How can a small protein grip a surface that mixes positive charge with greasy patches? The site on this sulfurtransferase from Thioalkalivibrio nitratireducens presents arginine, lysine and histidine alongside leucine, valine and phenylalanine, spread over helices and loops. A binder must accommodate both kinds of chemistry without burying unpaired polar groups.

The target sequence is: MPSEMNEVLNPHSVTHDSDFKHAPSDWTREQAIQKARSEGLELTDEHWEVIRALQEFYDRHQDNVIRLRELHDALEERFHSRGGRKHLFDLLPGGPVAQGCRFAGLKAPSGSEQPAFGSVS

The 94-residue starting binder is: QLSEEDIFELFEKVYEKFKKDYGEILGFEFAGDDDDEYEMYMYFEKDNNEYNVYGEVDESDPESPTLFIAVSDKDYDDDDVVEEEEFDVYELLQ

This is the structural model for those sequences.
């Protein structure tokens, strides 16, 4: 008696993660988690805060060349009362911008790399 | 004219000099390309004080590129800059 065509007719509906309003359309939390683990990190609430900040910055500046300094300034302002740059490098030893952008599904500023000579201690 | 390899060598020399003069470097990151100026950020601690280093390469004169370095002894605020210096890049790469 109760038979309707409402079952899984739309099984692949794309839904935005409400906590990541500025994420790239193909980005997911699982992608970020997998990427972080491949780099030896487990993502914490503060890592998610960095990811959101970067995604928001890129969304607001999508027509501009985005510079390393601008991203560091934006992140430092958000973490100023929590240790600023020290805390950011503790969270993201491979670089707050380089690692943060990789986890956020963003292209870091051109030429951004983890320095081979500046090994993480 | 600076290549990417020249930039890597330049920033490696900056890193090594600060490590020698000020102790362990706790964070380092840089970016840039042909269209954008190369920038670096470096973080270190010495005697329980925190220091941030901003560096920028100015290639507006390709025959005499310069490296600007600013050291701050607190979380970034333009009023807290302790030291600023400018270097000839090719002189450093010798």
């Amino acid at each position: 008696m109760p038979s309707e065509m409402n079952e899984v007719l739309n099984p692949h509906s794309v839904t935005h993660d409400s906590d990541f309003k500025h994420a790239p359309s193909d980005w997911t939390r699982e992608q970020a988690i997998q990427k972080a683990r491949s780099e030896g990190l487990e993502l914490t609430d503060e890592h998610w805060e960095v990811i959101r900040a970067l995604q928001e910055f890129y969304d607001r500046h999508q027509d501009n060349v985005i510079r390393l300094r601008e991203l560091h300034d934006a992140l430092e302002e958000r973490f100023h009362s929590r240790g600023g740059r020290k805390h950011l490098f503790d969270l993201l030893p491979g670089g707050p911008v380089a690692q943060g952008c990789r986890f956020a599904g963003l292209k870091a500023p051109s030429g951004s790399e983890q320095p081979a000579f500046g090994s993480v201690s | 004219q600076l290549s990417e390899e020249d930039i890597f060598e330049l920033f490696e020399k900056v890193y090594e000099k600060f490590k020698k003069d000020y102790g362990e470097i706790l964070g380092f990151e840089f970016a840039g390309d042909d269209d954008d100026e190369y920038e670096m950020y470096m973080y270190f601690e010495k005697d329980n004080n925190e220091y941030n280093v901003y560096g920028e390469v100015d290639e507006s004169d390709p025959e005499s590129p310069t490296l600007f370095i600013a050291v701050s002894d607190k979380d970034y605020d333009d009023d807290d800059v302790v030291e600023e210096e400018e270097f000839d890049v090719y002189e450093l790469l010798q």

All structures and outcomes here come from computation, and none from experiment. Mutations are always in the binder, and each variant is built on and compared with the running best, initially the starting design.

Binder D34 lies in a loop with no lasting target contact. Is predicted binding preserved, improved, or reduced following D34T? Preserved. Threonine makes no lasting contact either, so this position probably matters little to the interface. The mutation is not kept.

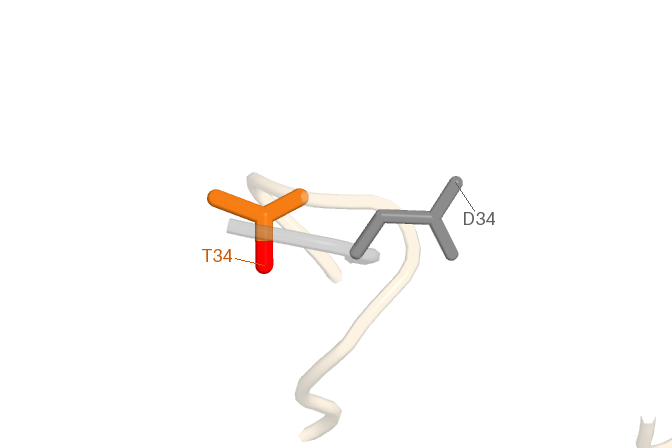
D34T, with no target residue near enough to draw; close-ups show old side chains in gray, new ones in orange and target residues in blue. Each close-up shows one of several predicted models, with close polar atoms joined by dashes; the text counts only contacts that most of the models share.

Binder E29, on the first strand, rests against target L68, F89, G95 and V97 and hydrogen-bonds to H72 and the backbone of V97 and A98. Binder F8, F30 and D36 only graze the target. If F8R/E29Y/F30H/D36E went in, would the modelled complex be more or less stable? Much less stable, with no reliable binding arrangement found. Tyrosine probably cannot reproduce the carboxylate's hydrogen bonds, though any of the four mutations may contribute.

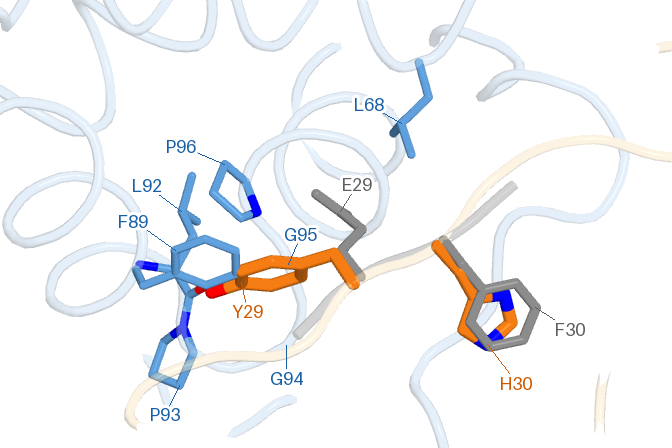
E29Y and F30H laid onto the earlier pose, near target L68, F89, G95 and P96.

On the second strand, binder E39 touches target L68 and R69 and hydrogen-bonds to the R69 backbone. On the third, E50 touches target K86. Does E29D/E39K/E50R, which also shortens the hydrogen-bonding E29, raise, lower, or preserve predicted binding? It lowers it greatly, leaving the binder's placement uncertain. Aspartate may not reach the partners of glutamate, and two charge reversals face a positive surface. The effects cannot be separated.

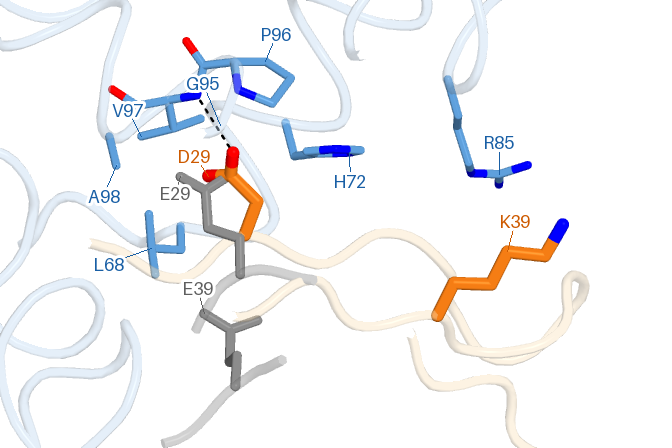
E29D and E39K with target L68, H72, R85, V97 and A98.

Binder Y43 lies against target K86 and F89, Y54 against R69, and D36 brushes V65 and R67. Does E29A/D36F/Y43W/Y54F, which also alters the E29 network, retain, exceed, or fall short of the predicted binding of the running best? It falls far short, and no convincing complex forms. Alanine cannot make the side-chain hydrogen bonds of E29, a likely cause, although the aromatic substitutions may add to the loss.

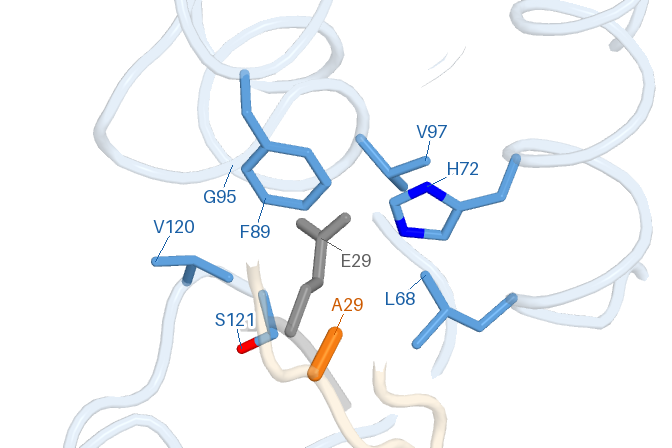
E29A with target L68, H72, F89, G95 and V97.

Binder E12, in the first helix, touches target F117. Binder G27 skims target F89, and Y76 has no steady partner. Is predicted binding preserved, improved, or reduced following E12L/G27E/Y76L? Sharply reduced, again without a dependable pose. The old contacts are too sparse to explain this. Perhaps the strand has no room for glutamate beside target F89, but that mutation is not tested alone.

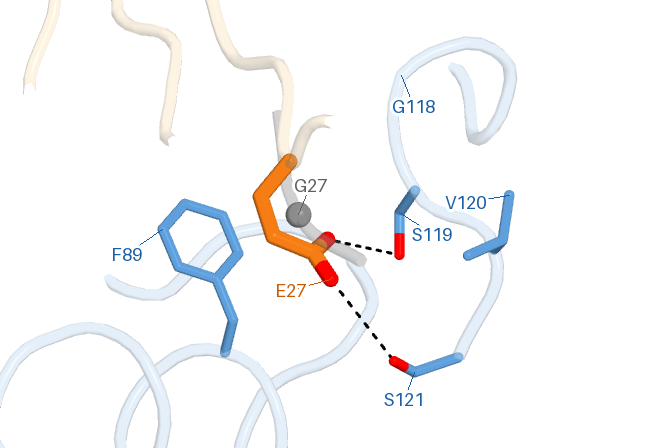
G27E with target F89, G118, V120 and S121.

Binder D33 hydrogen-bonds from its loop to target S110, while E50 and Y54 meet target K86 and R69. Would D33I/E50V/Y54Q make the modelled complex more or less stable? Less stable. Binder I33 lies against target R67 instead, V50 still touches K86, and Q54 hydrogen-bonds to R69. That new bond apparently fails to repay the loss of the S110 bond, an aromatic ring and two negative charges.

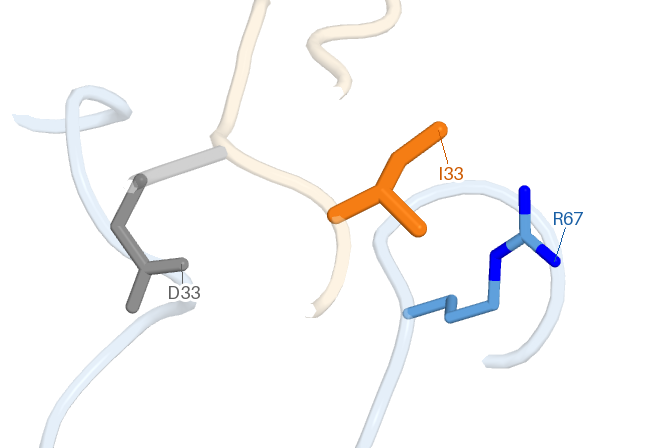
D33I beside target R67, with the old binder laid onto the new pose.

Binder Y41 spans target R69, H72 and R85, next to the bonds that E29 makes around H72, while E24 has no lasting contact. Does E24N/E29Y/Y41S raise, lower, or preserve predicted binding? It lowers it drastically, and the binder finds no trustworthy position. Serine removes much of a contact surface, but E29 is the stronger suspect, since tyrosine, aspartate and alanine there all accompany this kind of collapse.

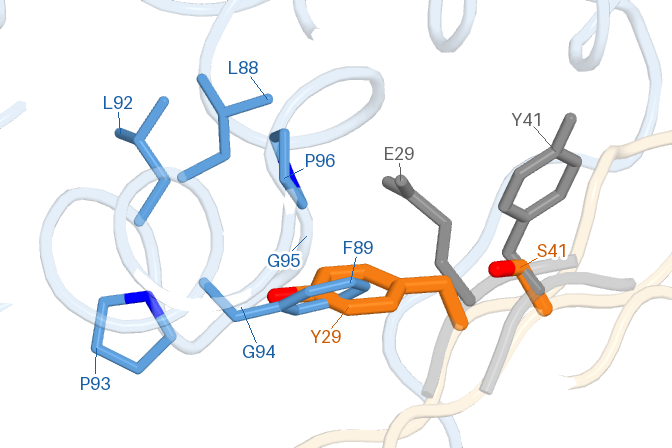
E29Y and Y41S laid onto the earlier pose, near target L88, F89, G95 and P96.

Binder D33 bonds to target S110, Y43 covers K86 and F89, and Y54 meets R69, while N49 is unengaged. Does D33I/Y43N/N49E/Y54F retain, exceed, or fall short of the running best in predicted binding? It falls short. Binder N43 touches target R85 and F89, F54 stays on R69, and E49 finds no partner. Binder Y41 and E50 gain hydrogen bonds, but I33 again trades target S110 for R67. That shared loss may matter, though both D33I variants also change position 54.

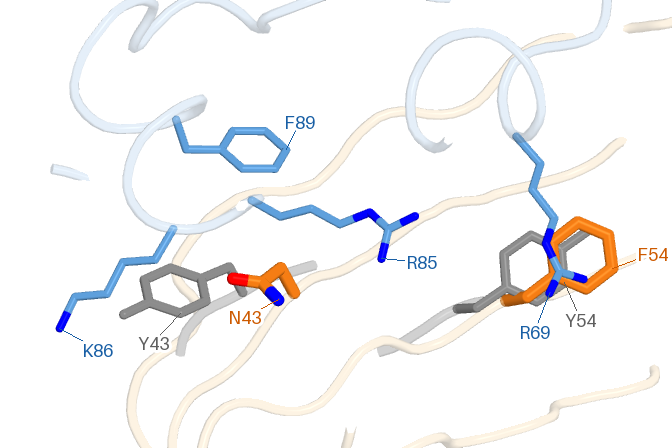
Y43N and Y54F with target R69, R85, K86 and F89.

Binder M40, on the second strand, makes only glancing contact with target L68. Is predicted binding preserved, improved, or reduced following M40L? Preserved. Leucine has no steady target contact, and a new salt bridge from binder E39 to target R67 brings no clear benefit. One peripheral hydrophobic side chain seems as good as the other, and M40 stays.

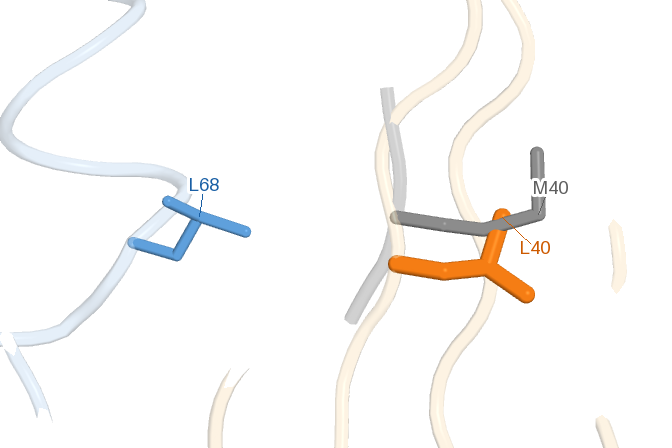
M40L near target L68.

Binder A31 sits on the first strand against target L68 and S112. With A31Y, would the modelled complex be more or less stable? Less stable. Tyrosine keeps target L68 and touches P109 in place of S112. The ring is probably too bulky where the strand approaches the target's loop.

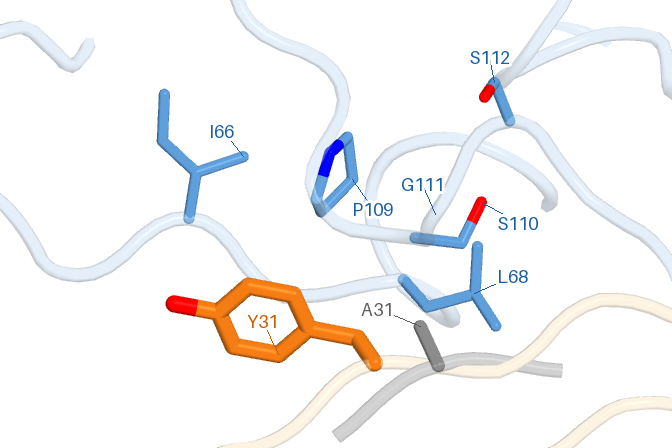
A31Y with target L68, P109, S110, G111 and S112.

Binder A31 meets target L68 and S112, Y41 meets R69, H72 and R85, E50 meets K86, and D36 hardly reaches the target. Does A31V/D36F/Y41F/E50M raise, lower, or preserve predicted binding? It preserves it. Binder V31 touches target L68 and P109, F36 reaches S110, F41 covers L68, R69 and H72, and M50 stays on K86. Binder E39 gains a salt bridge to target R67, but G32 loses its backbone bond to S110. Gains and losses may cancel, and the starting design remains the running best.

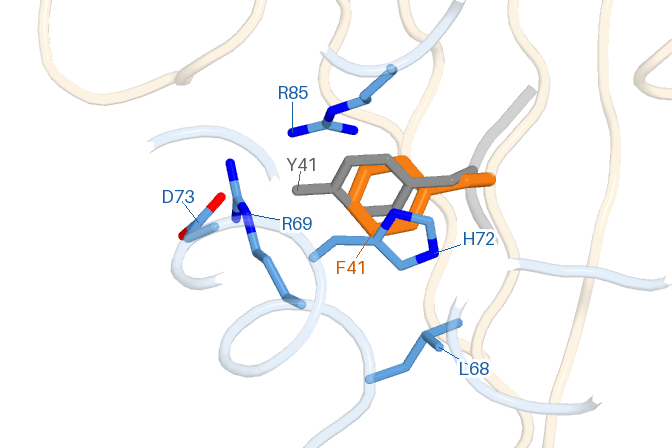
Y41F with target L68, R69, H72, D73 and R85.

Binder E12 and Y15 both lean on target F117, and Y43 on K86 and F89. Does E12R/Y15V/Y43M retain, exceed, or fall short of the predicted binding of the running best? It exceeds it, and all three mutations carry forward. Binder R12 and V15 lose steady contact, while M43 adds target R85 to K86 and F89. Binder E39 and E56 both form salt bridges with target R67. Flexible methionine may fit the hydrocarbon stems of arginine and lysine better than a ring does, but it cannot take sole credit.

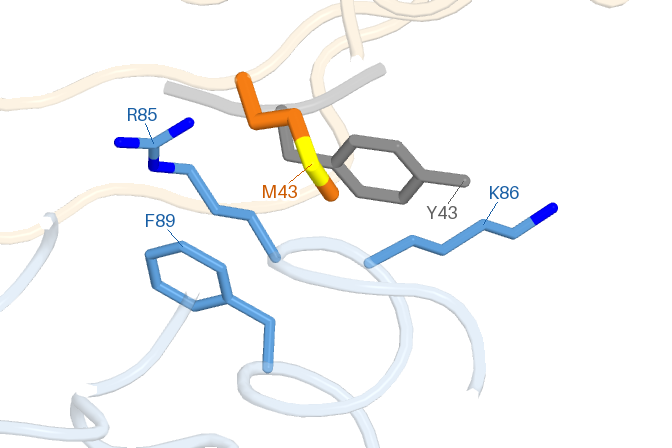
Y43M with target R85, K86 and F89.

In the new running best, binder L26 touches target K86, F28 grazes F89, and A31 contacts L68, P109 and S110. Is predicted binding preserved, improved, or reduced following L26K/F28W/A31E? Reduced. The binder shifts, K26 loses contact, W28 reaches target F117, and E31 keeps only P109. Lysine may be repelled by target K86, and glutamate, like tyrosine, may be too large for position 31.

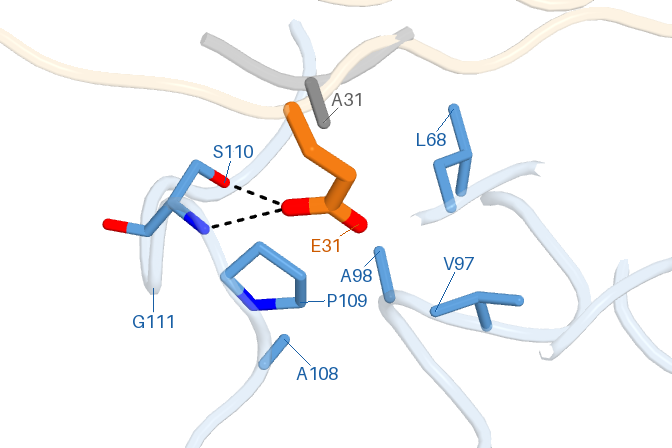
A31E with target L68, V97, A98, P109 and S110.

Binder F30 rests on target E113 and Y41 on H72 and R85, while R12 and D36 have no steady partners. If R12E/F30A/D36T/Y41V went in, would the modelled complex be more or less stable? More stable, making this the running best. Binder V41 lies against target L68 and H72, while E12, A30 and T36 touch only lightly. The pose shifts, so that binder E29 reaches target P96 and E4 hydrogen-bonds to Q114, though E45 loses its salt bridge to K86. Removing two rings may let the sheet settle better, but no mutation is isolated.

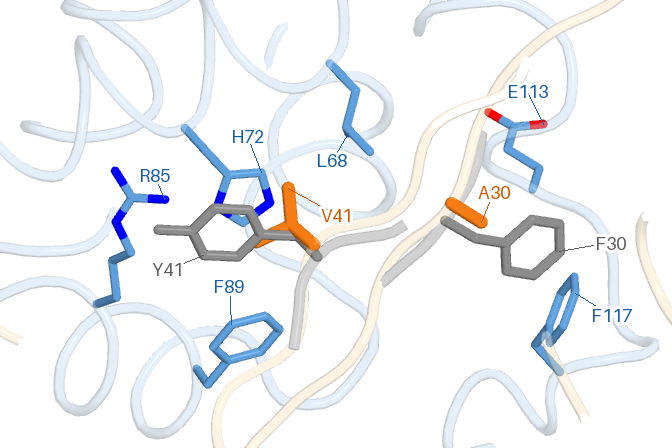
Y41V and F30A with target L68, H72, R85, F89 and E113.

Binder L26, on the first strand, lies against target K86. Does L26N raise, lower, or preserve predicted binding? It raises it, and the mutation is kept. Asparagine only brushes target F89 and V120, and binder M43 loses F89. However, binder E45 regains its salt bridge with target K86, and the M42 backbone hydrogen-bonds to R85. The benefit is probably indirect, with a small neutral side chain leaving the lysine free to pair elsewhere.

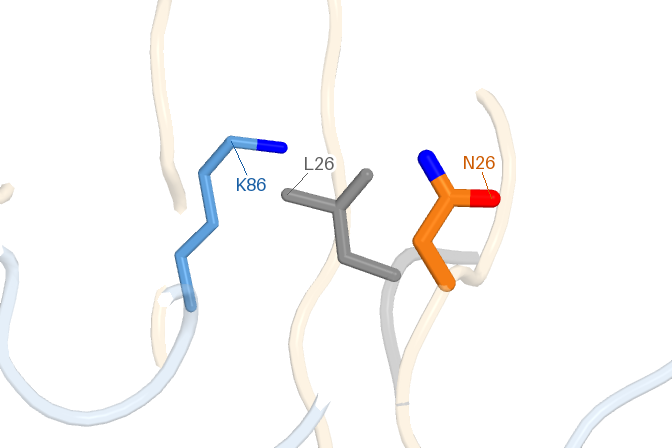
L26N beside target K86.

Binder N26 now makes only faint contact with target F89 and V120. Does N26E retain, exceed, or fall short of the predicted binding of the running best? It falls short and is dropped. Binder E26 forms a salt bridge with target K86, but E45 loses its own, and E29 loses contact with target F89. The new acid seems to compete for a lysine that already has a partner.

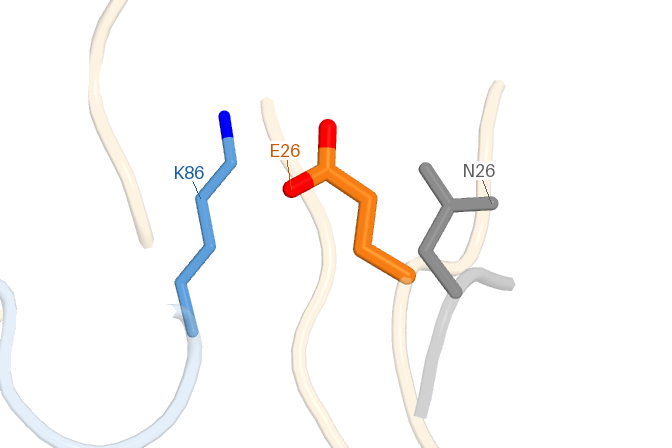
N26E beside target K86.

The best design overall carries Y15V/L26N/F30A/D36T/Y41V/Y43M, with position 12 back at glutamate. Its modelled interface is confident, and it is predicted to bind far better than the start.

Its sequence is: QLSEEDIFELFEKVVEKFKKDYGEINGFEAAGDDDTEYEMVMMFEKDNNEYNVYGEVDESDPESPTLFIAVSDKDYDDDDVVEEEEFDVYELLQ

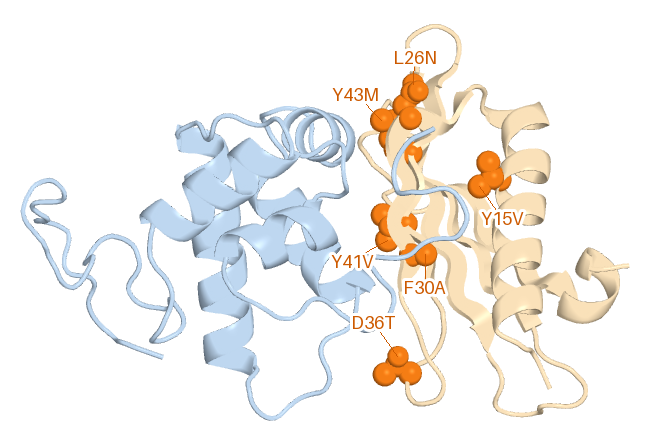
The final complex, with the target in pale blue, the binder in pale orange and side chains that differ from the start as orange spheres.

The predictions favor a binder that keeps glutamate at 29, bonded to target H72 and the backbone of V97 and A98, although that residue is never mutated alone. They favor a small side chain at binder 31 beside target L68, with G32 and D33 hydrogen-bonding to target S110. Modest hydrophobic residues suit binder 41 and 43, where valine and methionine lie along target L68, H72, R85 and K86, while Y54 covers target R69. Acids at binder 39 and 56 pair with target R67, the acid at 45 pairs with K86, and neutral asparagine is preferred at 26.

The predictions argue against a bulky residue at binder 31 and a competing acid at 26. With less certainty, they also discourage replacing G27 or D33, or turning positive charges toward this already positive site.